# Designing a minibinder for a RusA family endonuclease

How can a small helical protein grip a surface that mixes aromatic rings with charges of both signs? Nonpolar side chains gain from being buried, while polar ones need partners to replace the water they lose. This is the problem posed by a site, built largely of strands and loops, on a RusA family crossover junction endodeoxyribonuclease from Bacillota.

Target: MRNSFFIAMRVPTATHQEHKVSVVHGKPRFYEPPEVKDARQSYMAHLSKYAPREPWQGPIRLEVKFLYRDESLLTEWAWKTTKPDTDNMIKLLKDCMTRTGFWKDDCQVVSEQVEKFYSRDHEGVYIVVRTLA

Starting binder, 82 residues: NDEMERRVAAYAARARERAMEQLARLNPTTPEEAEQAVDAILVDLADDWNSMSFDSPEEEEKALFAMFGVVRDVREEARRRL

Modelled complex:
């Protein structure tokens, strides 16, 4: 089985591992950066539309392309070699895919490809999910 | 594959026509409004592309790139109208 879709959204540049610390009532506390909170909300809203009726069983291949808009580029889909790191980006997405019901446990993702690009005219996330058995 | 290329071209033509009609209805008059209109049109184009079935991963990807080309054309037109 194969499911592919494109989510038109702003792709976050901050990640859940970039927690900010503030002082509340004289004590330090962590809080999630607003950009990450917004991205989580967008992922949850969009992914709920494309989740399968039943969580997929068995081994899964996940392919993800993150597209950041940069109109100054002359080349379509130029590699993005700056933060955020792909491992941080994919953690948030996989958490949201688990929560919206693509699979029961993200350990089922046995193979993944994660790429970051700039794109001249558009931004978003291209996702391909397929079963391996 | 000539048939696949024709199907992708037909999709692109329909997507462009739909997107240009949306731009006309939104009728943005400032640079900020133009970008908001393009963002809304991309969401609609993505929803349409996401509802389609493709004969191969190659056709799927070519259609996705064609959709992105439509977004570029829409942005250029929106800016020209300002």
């Amino acid at each position: 089985m194969r499911n592919s879709f494109f989510i038109a959204m702003r792709v976050p540049t901050a990640t859940h591992q970039e927690h900010k610390v503030s002082v509340v009532h004289g004590k330090p506390r962590f809080y999630e950066p607003p950009e990450v909170k917004d991205a989580r909300q967008s992922y949850m809203a969009h992914l709920s539309k494309y989740a399968p009726r039943e969580p997929w069983q068995g081994p899964i291949r996940l392919e993800v392309k993150f597209l950041y808009r940069d109109e100054s580029l002359l080349t379509e889909w130029a590699w993005k070699t700056t933060k955020p790191d792909t491992d941080n980006m994919i953690k948030l997405l996989k958490d949201c895919m688990t929560r919206t019901g693509f699979w029961k446990d993200d350990c089922q993702v046995v193979s993944e490809q994660v790429e970051k690009f700039y794109s001249r005219d558009h931004e978003g996330v291209y996702i391909v999910v397929r079963t391996l058995a | 594959n000539d048939e696949m290329e024709r199907r992708v071209a037909a999709y692109a033509a329909r997507a462009r026509e739909r997107a240009m009609e949306q731009l006309a209805r939104l009728n943005p008059t400032t640079p900020e409004e133009a970008e908001q209109a393009v963002d809304a049109i991309l969401v609609d184009l993505a929803d349409d592309w996401n509802s389609m079935s493709f004969d191969s991963p190659e056709e799927e990807e070519k259609a996705l790139f064609a959709m992105f080309g439509v977004v570029r054309d829409v942005r250029e037109e929106a800016r020209r109208r300002l």

All structures here are computed, as is every verdict on whether a change strengthens, weakens or preserves binding; nothing is measured.

Substitutions are always in the binder, which meets the target through helices 2 and 3. Each mutant is made from and compared with the working design, the best so far, and its substitutions are kept only where stated.

## Mutant 1

What does Leu42→Ile + Glu60→Ile + Phe65→Leu, spanning both helices, do to the starting design?

Result: It is expected to hurt greatly, and no reliable binding mode emerges. Originally, Leu42 and Phe65 rest against target Ala8 and Trp77, while Glu60 forms a salt bridge with target Arg2 and hydrogen bonds with Ser4 and Tyr126. Isoleucine cannot make those polar links, a plausible cause.

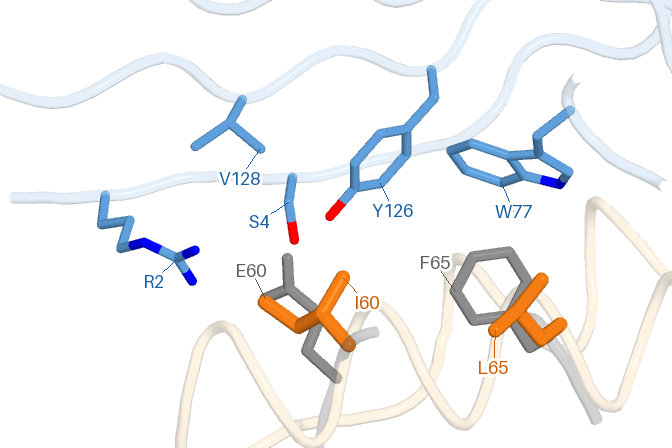
Glu60→Ile and Phe65→Leu (old side chains gray, new orange) with target Arg2, Ser4, Trp77 and Tyr126 (blue). The close-ups each come from a single predicted structure, whose polar contacts are dashed; the text goes by what most predictions agree on, which may be fewer bonds.

## Mutant 2

How does Pro57→Glu + Val71→Gly, both in helix 3, fare?

Result: Predicted affinity increases, and this becomes the working design. Pro57 only leans on target Arg2; glutamate adds salt bridges to it and to Arg130. Position 71 hardly meets the target either way. Charge pairing probably helps, though neither substitution is tested alone.

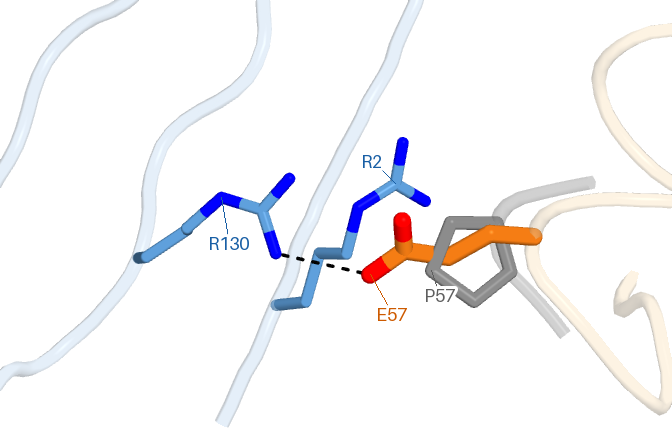
Pro57→Glu with target Arg2 and Arg130.

## Mutant 3

What follows from Leu42→Met + Glu57→Pro + Arg75→Ile?

Result: The mutant is expected to be a much weaker binder. Met42 reaches target His122, but proline gives up both salt bridges at 57, and Ile75 loses arginine's hydrogen bond to the backbone of target Asp121. These polar losses likely outweigh the new packing.

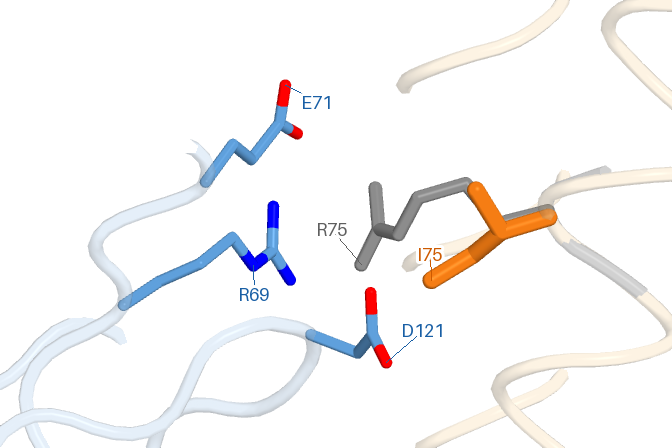
Arg75→Ile with target Arg69, Glu71 and Asp121.

## Mutant 4

How does Ala46→Leu (helix 2) + Glu57→Thr + Arg79→Ser (helix 3) compare?

Result: It underperforms badly in silico. Leu46 lies against target Phe6, as alanine does. Thr57 offers only a hydrogen bond to target Arg130, and Ser79 drops the salt bridge to target Glu71. Binder Asp47 also loses its partners, so weakened charge pairing is a likely explanation.

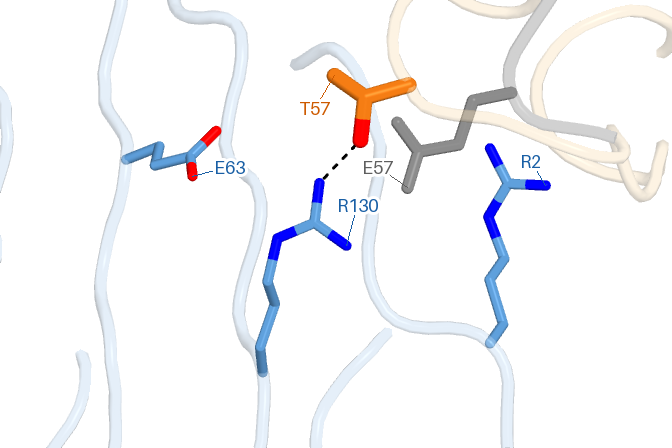
Glu57→Thr with target Arg2, Glu63 and Arg130.

## Mutant 5

What is the effect of Leu42→Tyr + Ala46→Leu + Glu60→Met?

Result: Predicted affinity falls sharply. Tyr42 gains contacts with target Ala8, His122 and the Glu123 backbone, and Leu46 also reaches Ala8. Met60, however, replaces polar bonds with mere packing, and binder Glu57 lets go of target Arg2. Extra bulk apparently cannot compensate.

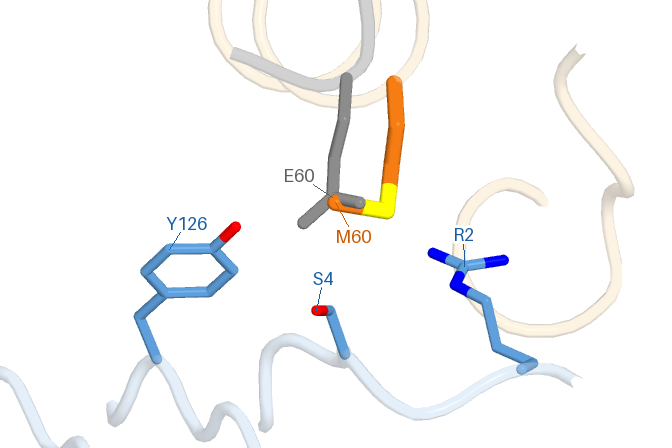
Glu60→Met with target Arg2, Ser4 and Tyr126.

## Mutant 6

Where does Asp47→Ala + Glu60→Tyr + Phe68→Met leave the design?

Result: It is far inferior by the score, with no dependable model of the complex. In the working design, Asp47 pairs with target Lys49 and Tyr50, and Phe68 nestles among target Phe6, Leu67, Trp77 and His122. Removing two paired acids at once may be the main cost.

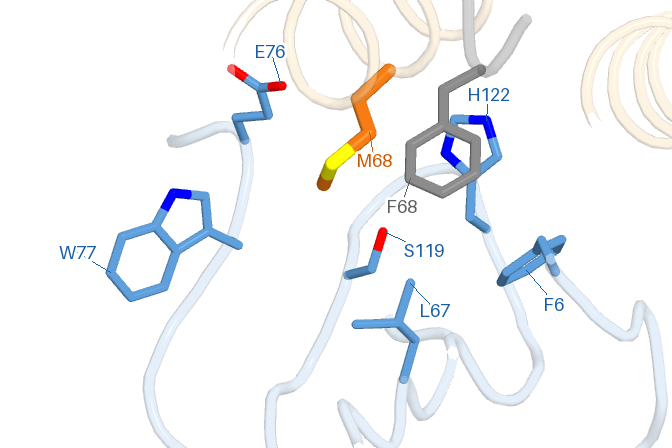
Phe68→Met with target Phe6, Leu67, Trp77 and His122.

## Mutant 7

What happens with Ala46→Lys + Glu60→Asn + Leu64→Phe?

Result: A large loss of affinity is predicted, and the binder cannot be placed with confidence. Lysine introduces charge where alanine touches target Phe6, asparagine is shorter than glutamate and neutral, and phenylalanine adds bulk beside target Tyr126. Any could contribute.

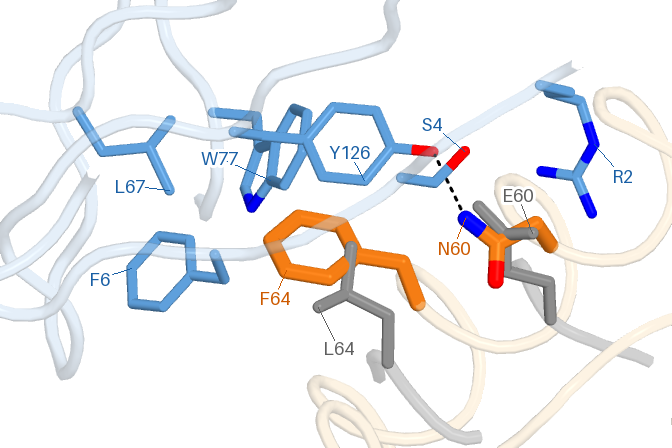
Glu60→Asn and Leu64→Phe with target Arg2, Ser4, Phe6 and Tyr126.

## Mutant 8

How does helix 3 respond to Glu60→Gln + Arg72→Tyr?

Result: The pair is expected to hurt severely. Gln60 hydrogen-bonds to target Arg2 and Ser4 but lacks the salt bridge and the Tyr126 bond. Tyr72 lies against target Arg120 and Asp121, giving up salt bridges to Glu76 and Asp121. Charge seems to matter at one or both positions.

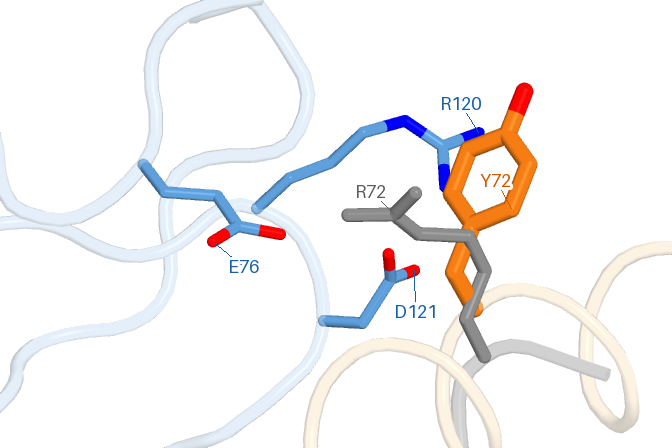
Arg72→Tyr with target Glu76, Arg120 and Asp121.

## Mutant 9

What does Glu61→Leu + Gly69→Arg, also in helix 3, do?

Result: Predicted affinity is essentially unchanged. Neither original residue holds a lasting contact. Leu61 now meets target Tyr126 and binder Arg69 grazes target Asp121, while binder Arg75 loses its backbone hydrogen bond. Small gains and losses may cancel.

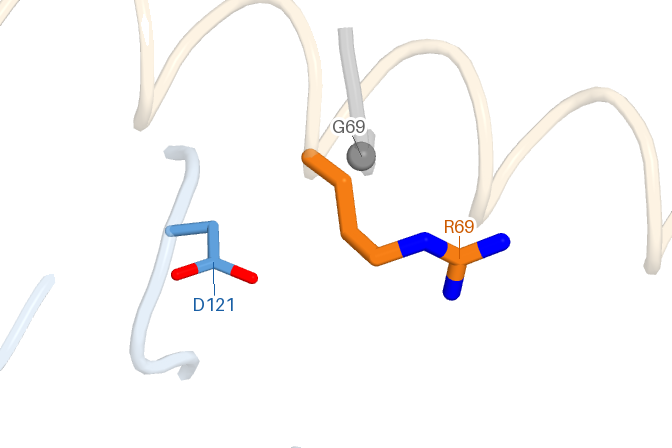
Gly69→Arg with target Asp121.

## Mutant 10

How does Ala46→Asn + Leu64→Ala + Gly71→Arg perform?

Result: It underperforms by a wide margin in silico. The binder shifts, and Asn46 leaves target Phe6 for Phe5, Tyr50 and the Ser4 backbone. Ala64 still touches target Tyr126, and binder Arg71 contributes little. Binder Asp47 loses both partners, suggesting that the new placement is a poor trade.

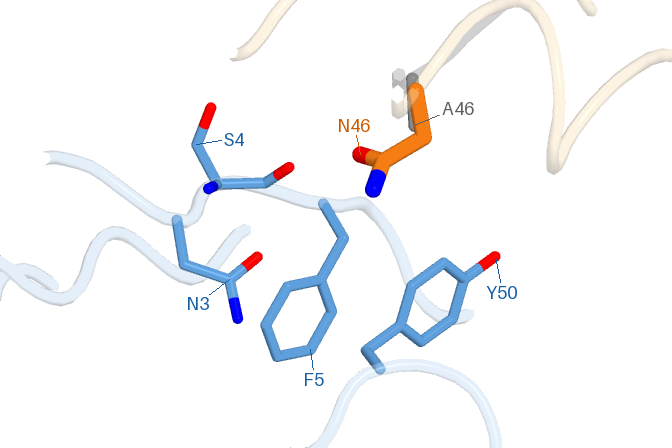
Ala46→Asn with target Asn3, Ser4, Phe5 and Tyr50, the old binder overlaid on the new pose.

## Mutant 11

What comes of Ala46→Glu + Leu64→Val + Arg75→Ala?

Result: Much weaker binding is expected. The binder again moves, with Glu46 bonding to target Lys49 and Tyr50 while binder Asp47 loses Tyr50. Val64 meets target Phe6 and Tyr126, but Ala75 disengages. The new acid may simply compete with its neighbour.

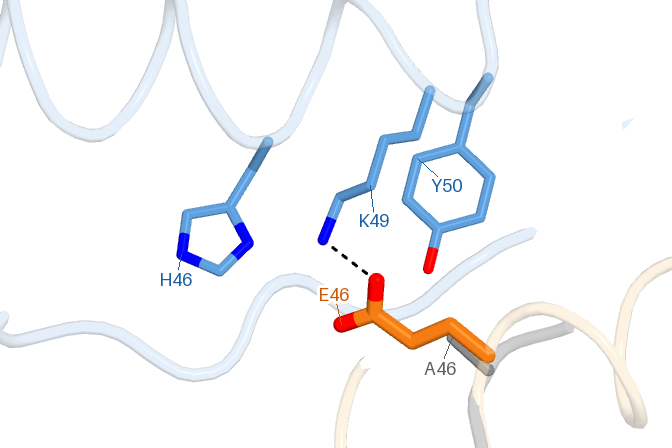
Ala46→Glu with target His46, Lys49 and Tyr50, the old binder overlaid on the new pose.

## Mutant 12

How does Glu57→Arg + Met67→Gln + Gly71→His, all in helix 3, compare?

Result: Predicted affinity decreases steeply. Arg57 finds target Glu63 but sits near the like charge of Arg130. Gln67 largely loses methionine's contact with target Phe6, while His71 meets target His122. Repulsion and poorer nonpolar packing are both plausible costs.

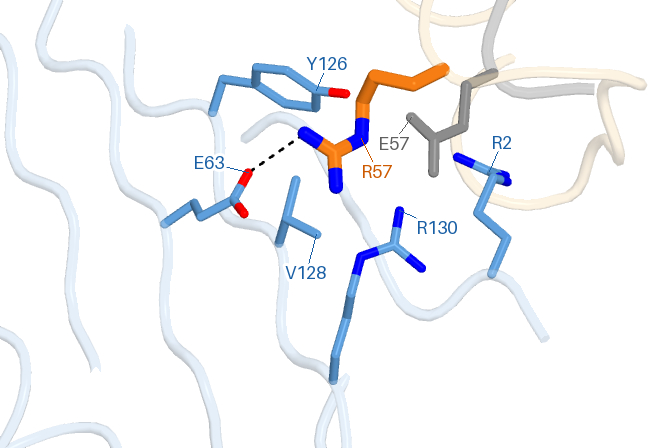
Glu57→Arg with target Arg2, Glu63 and Arg130.

## Mutant 13

What is the effect of Asn1→Ser, at the N-terminus, + Leu42→Met?

Result: The two designs are about level in silico. Residue 1 makes no steady contact either way. Met42 settles against target His122, which leucine only brushes, but this seems to add little.

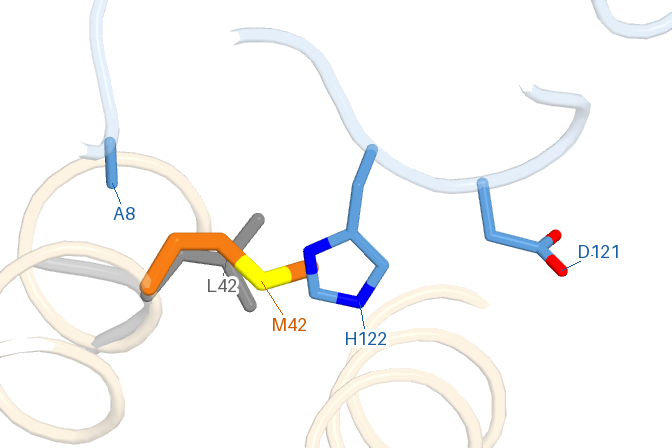
Leu42→Met with target Ala8, Asp121 and His122.

## Mutant 14

What about Leu42→Met + Phe65→Lys + Phe68→Leu?

Result: This mutant is expected to be a stronger binder and becomes the working design. Lys65 keeps the contact with target Trp77. The smaller Leu68 retains target Phe6 and His122 but releases Leu67 and Trp77. Binder Trp49 gains target Phe6, Leu64 gains Trp77, and Arg75 hydrogen-bonds to His122. Since Met42 looks neutral in mutant 13, repacking around 65 and 68 is the likelier benefit.

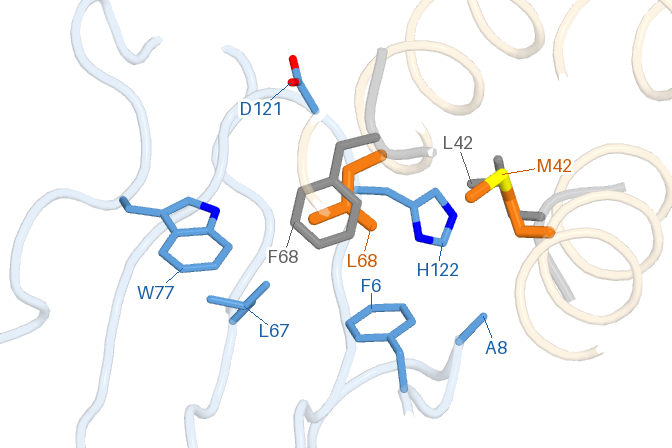
Phe68→Leu and Leu42→Met with target Phe6, Leu67, Trp77 and His122.

## Mutant 15

What does Glu35→Leu + Asn50→Asp, both in helix 2, do?

Result: It is expected to hurt substantially. Leu35 loses only a faint contact with target Arg69, and Asp50 keeps asparagine's contacts with target Phe5, Tyr50 and the Phe6 backbone, so these contacts explain little. Burying a charge among rings may be costly, and binder Glu57 also loses target Arg2.

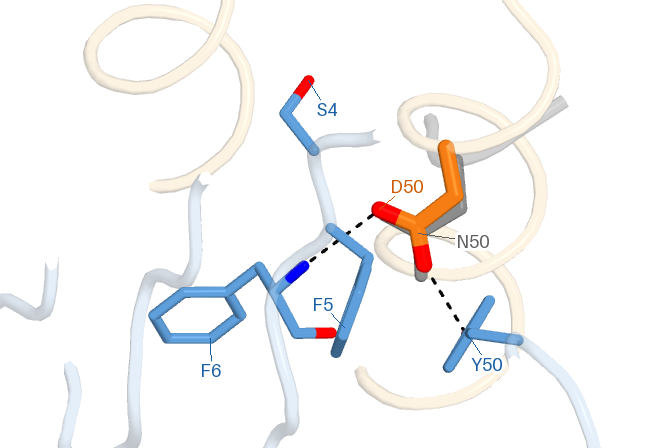
Asn50→Asp with target Phe5, Phe6 and Tyr50.

## Mutant 16

How does Asp47→Glu + Lys65→Ala fare?

Result: It is inferior by the score. The longer Glu47 keeps the salt bridge to target Lys49 but misses Tyr50. Ala65 no longer reaches target Trp77, and binder Leu64 loses that ring too. Side-chain length may matter at either position.

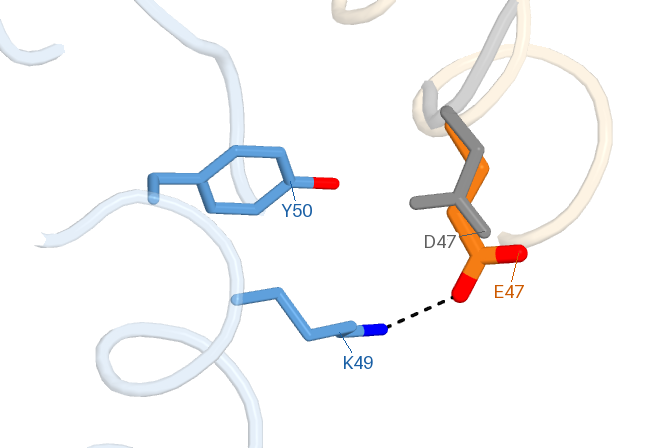
Asp47→Glu with target Lys49 and Tyr50.

## Mutant 17

What follows from Glu35→Leu + Val38→Pro + Met42→Arg, along helix 2?

Result: Predicted affinity drops greatly, with no trustworthy bound structure. Glu35 and Val38 only skim the target, whereas Met42 rests on its His122. Proline may disrupt the helix, although Leu35 also appears in mutant 15 and Arg42 adds a charge.

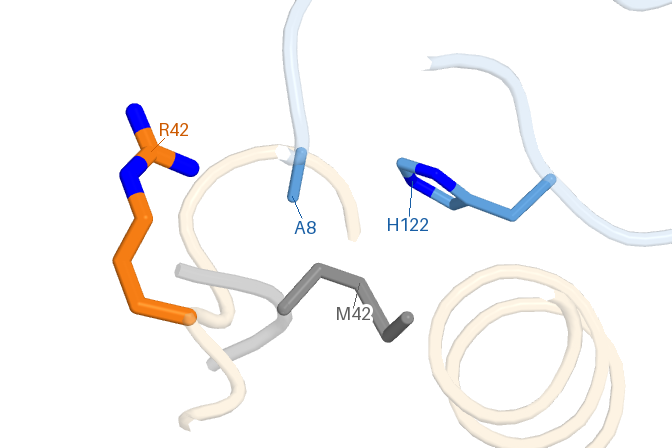
Met42→Arg with target Ala8 and His122, the mutant overlaid on the earlier design's pose.

## Mutant 18

Where does Asp47→Gln + Glu57→Tyr leave the design?

Result: It is expected to be a weaker binder. Gln47 scarcely reaches target Lys49 and Tyr50, and Tyr57 leans on target Arg2 without either salt bridge. Neutral side chains appear to be poor stand-ins for these acids.

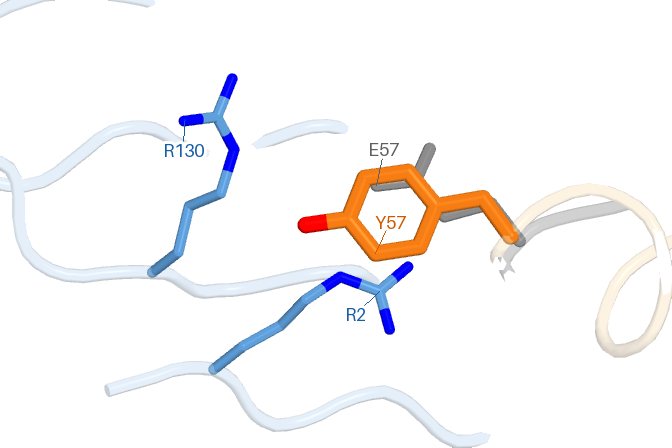
Glu57→Tyr with target Arg2 and Arg130.

## Mutant 19

What happens with Asn50→Ala + Leu64→Phe?

Result: It underperforms in silico. Ala50 still touches target Phe5 and Tyr50 but loses both hydrogen bonds. Phe64 meets the same rings as leucine, while binder Glu60 loses target Tyr126 and Lys65 loses Trp77, possibly through crowding.

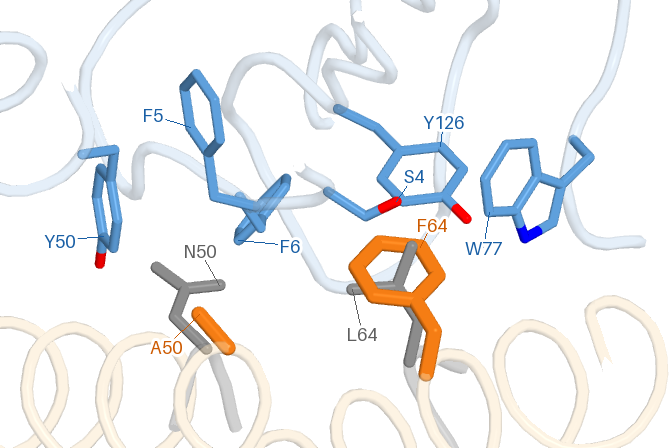
Asn50→Ala and Leu64→Phe with target Phe5, Phe6, Tyr50, Trp77 and Tyr126.

## What this target wants

The best design is mutant 14, which carries Leu42→Met + Pro57→Glu + Phe65→Lys + Phe68→Leu + Val71→Gly and has a confidently predicted interface.

Final binder: NDEMERRVAAYAARARERAMEQLARLNPTTPEEAEQAVDAIMVDLADDWNSMSFDSEEEEEKALKAMLGVGRDVREEARRRL

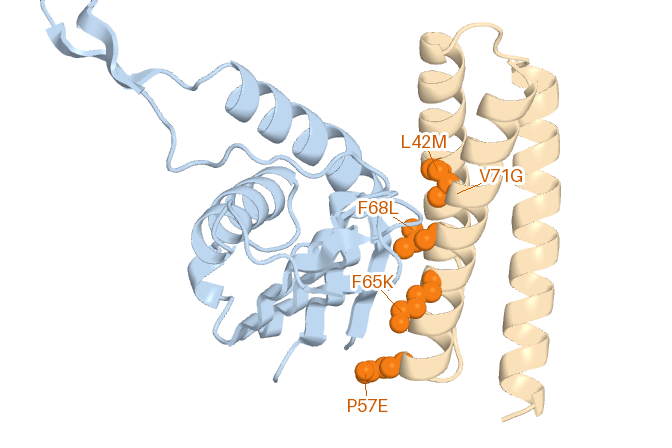
The final complex, target pale blue and binder pale orange, with side chains that differ from the start as orange spheres.

Because the substitutions come in groups, lessons about single positions are inferences. The predictions favor glutamates at binder positions 57 and 60, facing target Arg2, with Arg130 beside the first and Ser4 and Tyr126 beside the second. They also favor a short acid at 47 for target Lys49 and Tyr50, and a neutral amide at 50 for Tyr50 and the Phe6 backbone.

Binder Trp49, Leu64, Met67 and Leu68 supply nonpolar packing around target Phe6, and Lys65 lies against target Trp77. Binder arginines 72, 75 and 79 engage target Asp121, His122 and Glu71, respectively, while position 42 accepts leucine or methionine.

The predictions argue against trading paired charges for bulk, enlarging Ala46, resizing Leu64, putting a charge at 50 or placing proline within helix 2.